# Nanobody mutations at the surface of a Flavobacterium DUF3887 protein

The nanobody covers a surface of the Flavobacterium DUF3887 domain-containing protein where helices and a connecting loop lie beside β-strands. Aromatic and aliphatic side chains form a hydrophobic patch there, with lysine and arginine nearby. All structures and binding effects described here are computed from modelled interfaces, not measured.

Target sequence: MKKVLLLWFLLVGFNMAFAQNQMQKNAIENFTIQYNNNDFDKIYESFSPKMQSAYSKKYYFSFFATVKKSRGSLLSVQLVDYSEKAQKSRAQYTGHFEYGSAIIRITMNAQNQIIGIYIKKENLL

Starting nanobody: QVQLVESGGGLVQAGGSLRLSCAASGFTIRDYSTYWYRQAPGKEREWVAAIQPDDDYTRYADSVKGRFTISRDNAKNTVYLQMNSLKPEDTAVYYCNVLRLKDGLEPEEYWGQGTQVTVSA

Here is the predicted structure of the unmutated complex.
Amino acid sequence: MKKVLLLWFLLVGFNMAFAQNQMQKNAIENFTIQYNNNDFDKIYESFSPKMQSAYSKKYYFSFFATVKKSRGSLLSVQLVDYSEKAQKSRAQYTGHFEYGSAIIRITMNAQNQIIGIYIKKENLL
Amino acid sequence: QVQLVESGGGLVQAGGSLRLSCAASGFTIRDYSTYWYRQAPGKEREWVAAIQPDDDYTRYADSVKGRFTISRDNAKNTVYLQMNSLKPEDTAVYYCNVLRLKDGLEPEEYWGQGTQVTVSA
């Protein structure tokens, strides 16, 4: 009984944990470089076609410029949550910016494209 | 409760016209980008047209450009697809889809049930 429960616990625990995939690791690394260099066009190019067409390119550039003005450069990130579901991945970070910390969350499809980015705009801490 | 309802589909002869409607309830359609998709039997669903919320910029698939027009009536909370010069290959179920990016670009997305368009030779 105890031996079977221990084995089942190890198997279930292993099967329920997902390591952050390489696409998500590349995405946060690229975002950090592109954001810090004001390469917002490159960030936009990483979006899925549907995300690109949801708003104007000008809207997205204004969003990132506002984040950059209020938060400064992104100095480091710490992964705090990661999940995969139905051909999508989601990684959440504590982002350590020049002017304070914020949540960064990147959602990606299976095609190596960003389909959602969450960053607290406007220093709402 | 949130709902999108397509209407205006039907049977039409080649060269004819139809206007599809996508009526929203439970939310304000002008805050969303609106897309029309279509799916013919045995084919993958394909994008047809889009209208953006912030500048009303419209985009069309090459196969429908010059024949189809997407528009929005904010007072009626409705998006339209005017389809002119219809061809048999336009036969499909047409779906309305809305998307906005809220809370720092997080997607919020809804789909309609679809409306059948059949174009006879």

In the starting complex, the binder's CDR1 and CDR2 loops meet the target between K50 and S56. CDR3 reaches from target K50 across Y60, F63 and F64 to the strand residues I117, Y118, R90 and R105. Each variant is made from, and compared with, the best design so far, called the template.

## G104S

Our model estimates that G104S diminishes binding. Binder G104, in CDR3, only grazes target F63, I117, Y118 and I119. Serine adds bulk and restricts the backbone, which may disturb this version of the loop, but the variant has no reliable pose to confirm it. The template is unchanged.

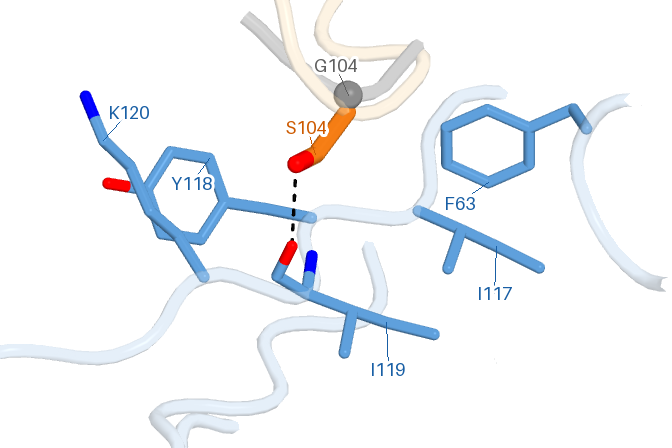
G104S is shown with the old residue in gray, the new side chain in orange and target F63, I117, Y118, I119 and K120 in blue. Throughout, dashed lines are the polar contacts of just the one model drawn; a bond that most other predictions lack is treated as absent in the text.

## L101F and P107D

Evaluated together, L101F and P107D hurt predicted binding severely. In CDR3, L101 rests against target M51, A54, Y55 and Y60, while P107 skims target I115 and G116. The variant cannot be placed with confidence and is dropped. A rigid ring may crowd the first site, or a charge may suit the second poorly.

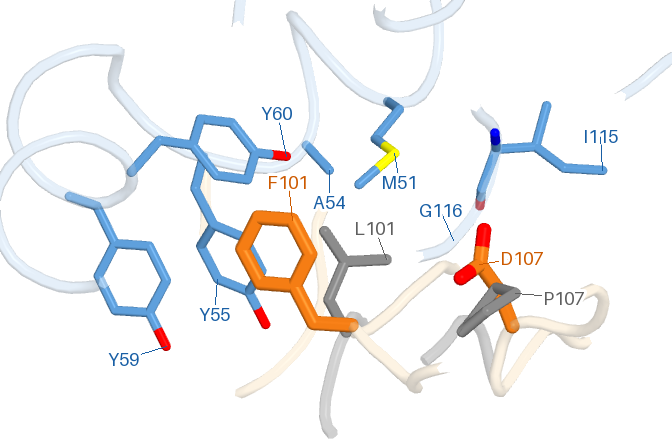
L101F and P107D are overlaid on the template's pose near target M51, A54, Y55, Y60, I115 and G116.

## Q52L

With Q52L, the binder is expected to hold the target much more loosely. Binder Q52, in CDR2, lies against target S53 and Y55 and hydrogen-bonds to their backbone. Leucine's side chain cannot make those bonds, which may explain why no convincing complex emerges. Glutamine stays.

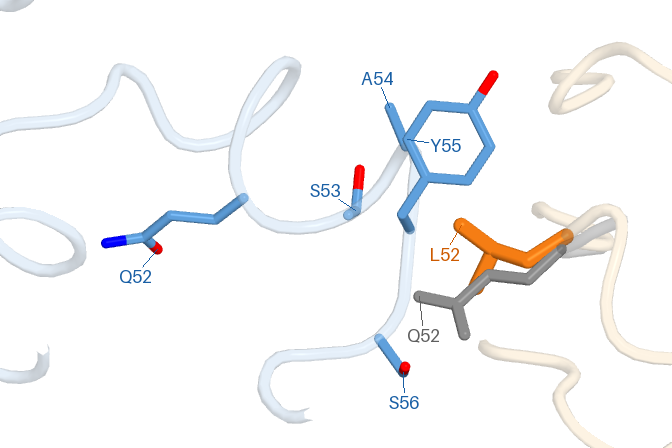
Binder Q52L is overlaid on the template's pose beside target S53, A54, Y55 and S56.

## E106D

E106D makes for a worse predicted binder. E106, in CDR3, forms salt bridges with target R90 and R105 and leans on Y118. Aspartate keeps the charge but is a methylene shorter, so reach probably matters, although the variant's placement is uncertain. Glutamate is retained.

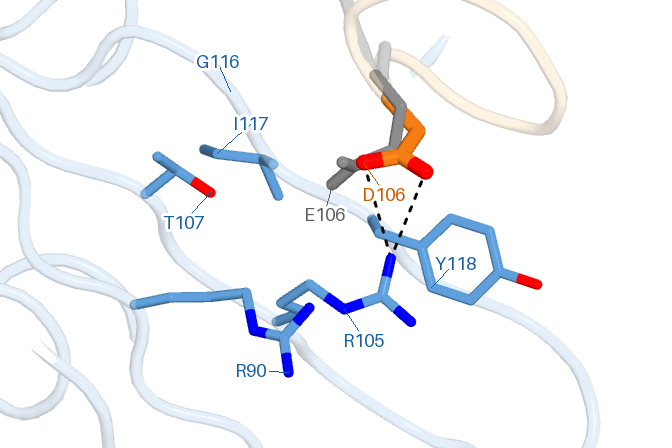
E106D is shown with target R90, R105 and Y118.

## S33A

Tighter binding is computed for S33A. This CDR1 position contacts target A54 before and after the mutation, and binder D54 gains packing against target Y55. Removing the hydroxyl plausibly gives a better match to the methyl group of target A54. The variant becomes the template.

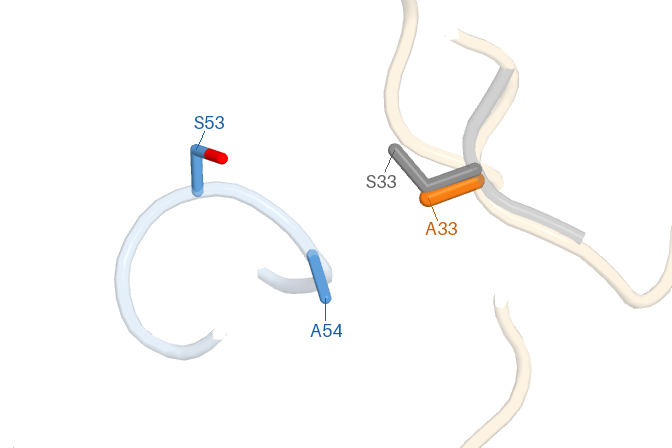
S33A is shown beside target S53 and A54.

## G104S on the S33A template

The predicted effect of G104S on binding is negative. Where glycine brushes target F63 and I117, serine settles against Y118. However, binder D103 loses its own contact with target Y118, and binder L105 parts from target M51. The exchange appears unfavorable, and glycine remains.

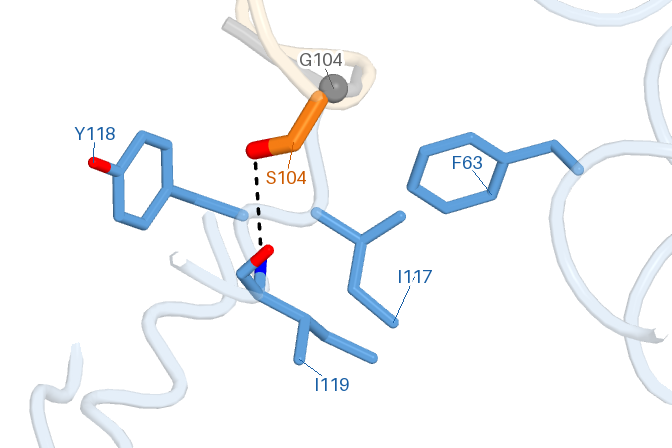
G104S is shown among target F63, I117, Y118 and I119.

## Y35W and E109Y

Our model estimates that Y35W with E109Y greatly diminishes binding. Y35, in CDR1, hydrogen-bonds to target S53 and the backbone of K50 and A54, while E109, in CDR3, pairs with the charge of target K50. No dependable pose is found. Tryptophan's bulk, the missing carboxylate or both could be responsible, and neither mutation is kept.

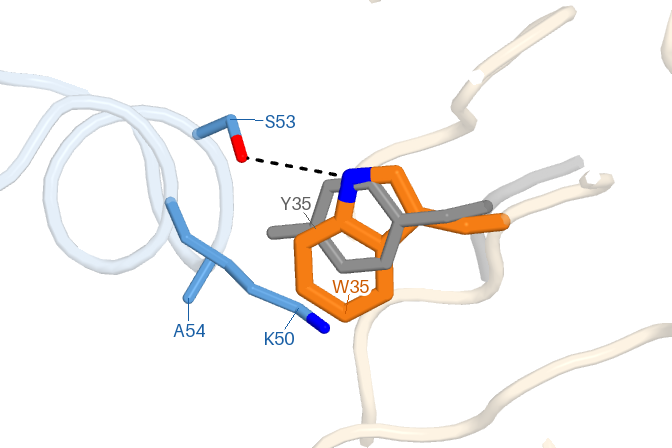
Y35W is shown with target K50, S53 and A54.

## N97H

On evaluation, N97H hurts modelled binding. Asparagine and histidine at this CDR3 position both hydrogen-bond to target K50, so the contacts do not explain the difference. The template keeps asparagine.

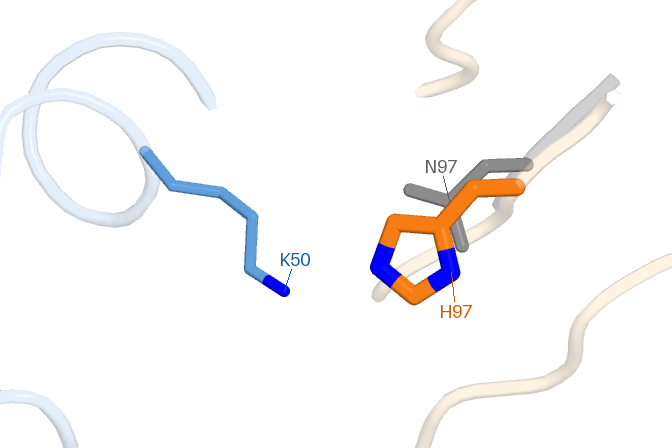
N97H is shown next to target K50.

## D55S and L105Y

Once D55S and L105Y are introduced, the binder is predicted to bind far more loosely. D55, in CDR2, has only marginal contact with target S56. L105, in CDR3, nestles among target M51, Y60, F63, F64 and I117, and its backbone hydrogen-bonds to that of I117. Tyrosine may be too large and polar for this pocket, but the pose is unresolved and D55S may also contribute. The pair is discarded.

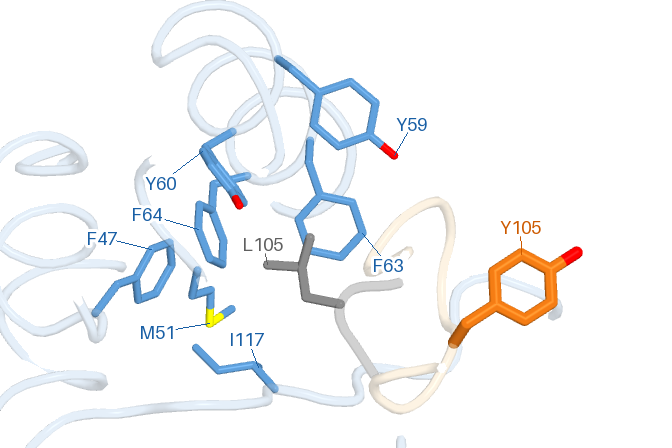
L105Y is overlaid on the template's pose amid target M51, Y60, F63, F64 and I117.

## N97V

Against this target, N97V makes for a worse binder in the model. Valine gives up the hydrogen bond to target K50 and finds no lasting contact. Binder L99 also leaves K50, and binder D54 loses contact with target Y55 and the S56 backbone. New backbone hydrogen bonds, from binder L99 to target Y55 and binder E106 to target I117, apparently fail to compensate. The template stands.

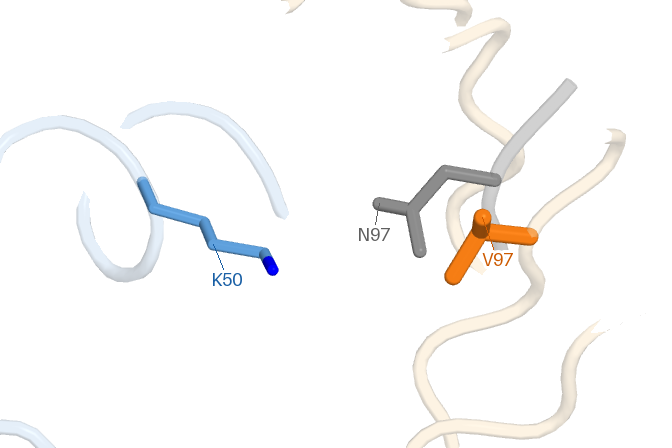
N97V is shown with target K50.

## D54W and E106L

Much weaker binding is computed for D54W with E106L. In the template, D54 of CDR2 touches target Y55 and hydrogen-bonds to S56, while binder E106 bridges to target R105 and contacts Y118. Neither replacement offers a carboxylate, a possible reason why no trustworthy pose results. Their effects cannot be separated, and both are set aside.

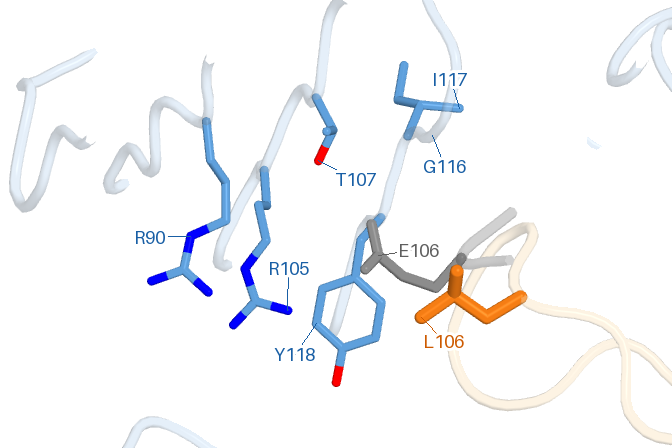
E106L is shown near target R90, R105 and Y118.

## D56G

The predicted effect of D56G is roughly neutral. Neither residue at this CDR2 position engages the target steadily. Nearby, binder D54 loses its packing with target Y55 and its hydrogen bonds to S56, which suggests that these contacts are not essential here. The mutation is not carried forward.

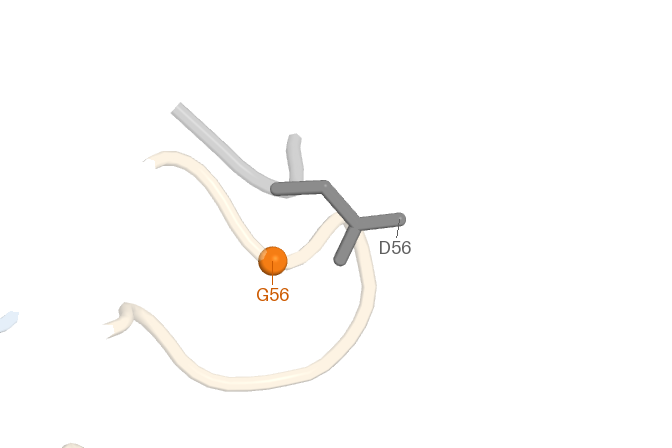
D56G is shown with no target residue close enough to be drawn.

## Y35F

Our model estimates that Y35F boosts binding. The tyrosine's hydrogen bonds disappear, and the phenyl ring lies against target K50, S53 and A54. The backbone of binder D31 gains a hydrogen bond to target Y55, and binder E106 gains contact with target I117. Close ring packing may be worth more here than a hydroxyl that must shed water to bind. This variant becomes the template.

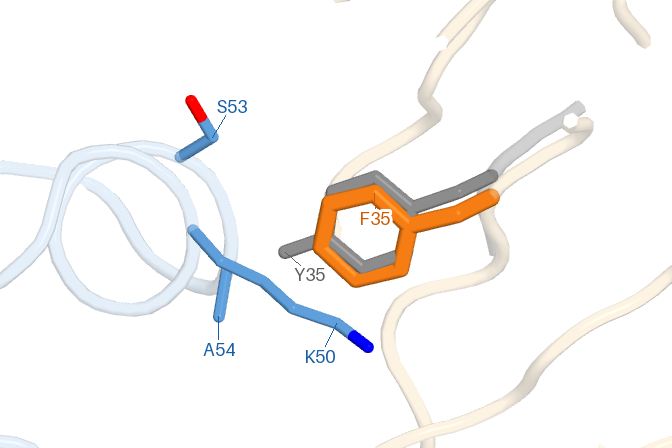
Y35F is shown beside target K50, S53 and A54.

## G104S on the S33A/Y35F template

Evaluated in this background, G104S hurts predicted binding. Glycine's faint contacts give way to packing against target F63 and Y118 and a hydrogen bond to the I119 backbone, while binder E106 loses its packing with target I117. These mostly added contacts do not readily explain the decline. The template is unchanged.

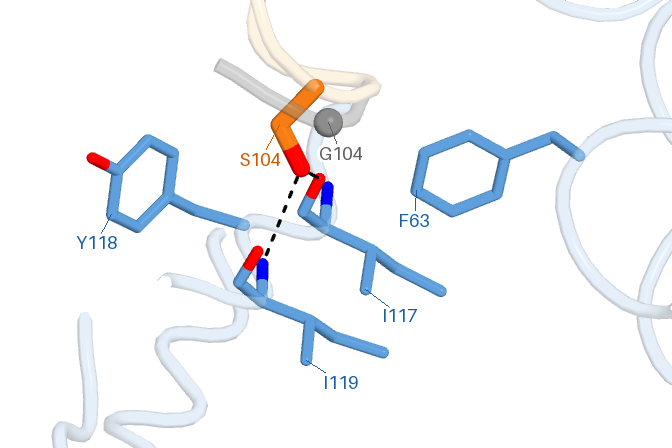
G104S is shown with target F63, I117, Y118 and I119.

## L99N and R100K

With L99N and R100K in CDR3, the binder is expected to hold the target much more loosely. Binder L99 lies along target K50, whereas binder R100 scarcely reaches target Y55. Asparagine may be a poor partner for the hydrocarbon stem of K50, but the variant lacks a credible pose and neither mutation is isolated. Both are dropped.

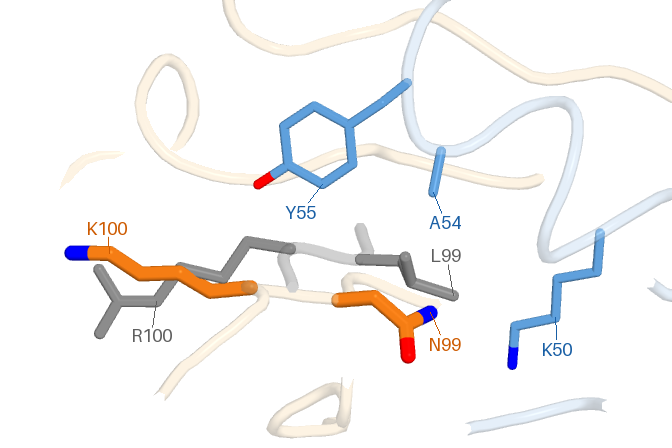
L99N and R100K are shown near target K50, A54 and Y55.

## L101M and G104S

Together, L101M and G104S make for a better predicted binder. The template's L101 contacts target Y55 and Y60, whereas M101 contacts M51 and Y55 and hydrogen-bonds to Y55 through its own backbone. Binder S104 takes over from D103 against target Y118. Framework Y37 gains packing with target K50, and binder E106 pairs its backbone with that of target I117. Hydrogen bonds from binder D31 to target Y55 and binder Q52 to target S56 are lost.

Flexible methionine may let CDR3 accommodate the serine, but L101M is not tested alone, so the gain belongs to the pair. Both enter the template.

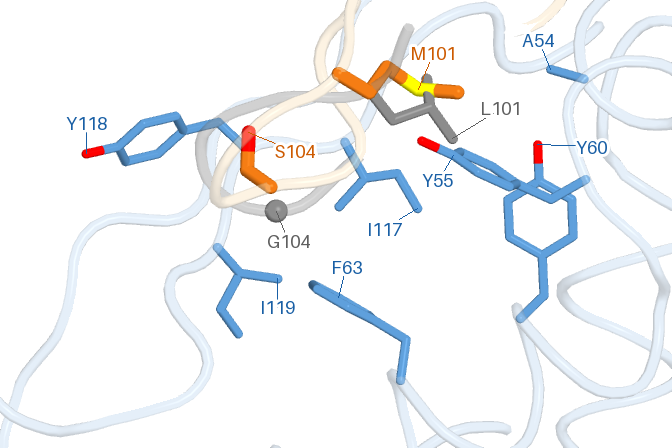
L101M and G104S are shown with target A54, Y55, Y60, F63 and Y118.

## D55A

Much weaker binding is computed for D55A. Binder D55 only brushes target S56, and alanine makes no stable contact. Elsewhere, binder D54 loses its bond to the target S56 backbone, binder R59 its packing with target S53, and binder E106 its salt bridge to target R90, although binder Q52 gains contact with target A54. The aspartate may act indirectly by organizing CDR2, and it is retained.

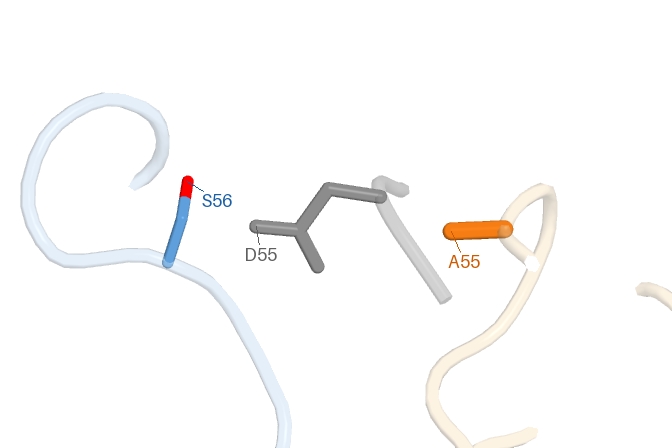
D55A is shown next to target S56.

## A33F

The modelled effect of A33F on binding is strongly negative. Binder A33 sits directly against target A54, and the phenylalanine variant has no well-defined pose. The space probably accommodates a methyl group but not an aromatic ring. Alanine stays.

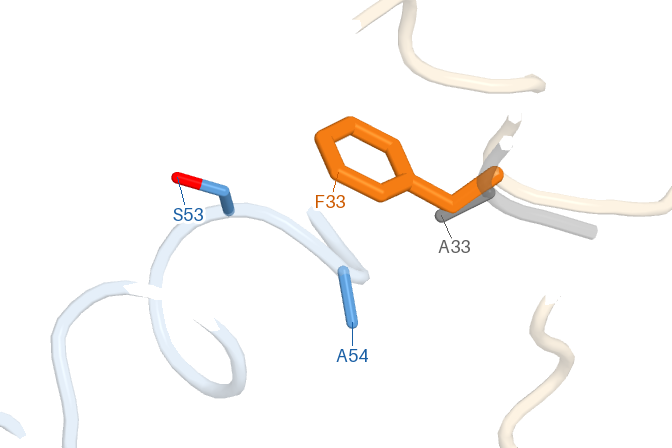
A33F is shown beside target S53 and A54.

## The design carrying S33A, Y35F, L101M and G104S

The best design overall combines S33A, Y35F, L101M and G104S. It is predicted to bind far better than the starting nanobody, and its interface is modelled with confidence.

Final nanobody: QVQLVESGGGLVQAGGSLRLSCAASGFTIRDYATFWYRQAPGKEREWVAAIQPDDDYTRYADSVKGRFTISRDNAKNTVYLQMNSLKPEDTAVYYCNVLRMKDSLEPEEYWGQGTQVTVSA

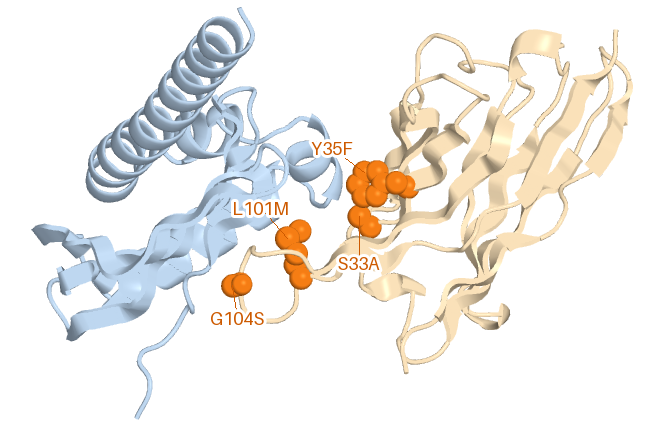
The final complex is shown with the target in pale blue, the binder in pale orange and the side chains that differ from the start as orange spheres.

## What the predictions favor on this target

Against target K50, S53 and A54, the predictions favor closely fitted nonpolar side chains: alanine at binder position 33 and phenylalanine at 35. Removing a hydroxyl helps at each, whereas a ring at 33 is strongly disfavored. Target K50 is further enclosed by binder Y37, N97, L99 and E109, which supply packing, hydrogen bonds and a countercharge. Neither histidine nor valine matches asparagine at 97. In CDR2, the model prefers glutamine at 52, which bonds to the target backbone, and aspartate at 55, despite its minimal direct contact.

In CDR3, the favored arrangement places L105 among target Y60, F63, F64 and I117, pairs the loop's backbone with target I117, and keeps a glutamate at 106 to reach target R90 and R105. Binder D103 adds a salt bridge to target K120. Serine at 104 is favored together with methionine at 101, but not in any background where it is introduced alone.

The predictions argue against shortening binder E106 or stripping the polar groups from binder Q52, D55 and N97. Larger aromatics at binder positions 35, 101 and 105, a polar residue at 99 and loss of the charge at 109 also look risky, although that evidence comes only from paired mutations.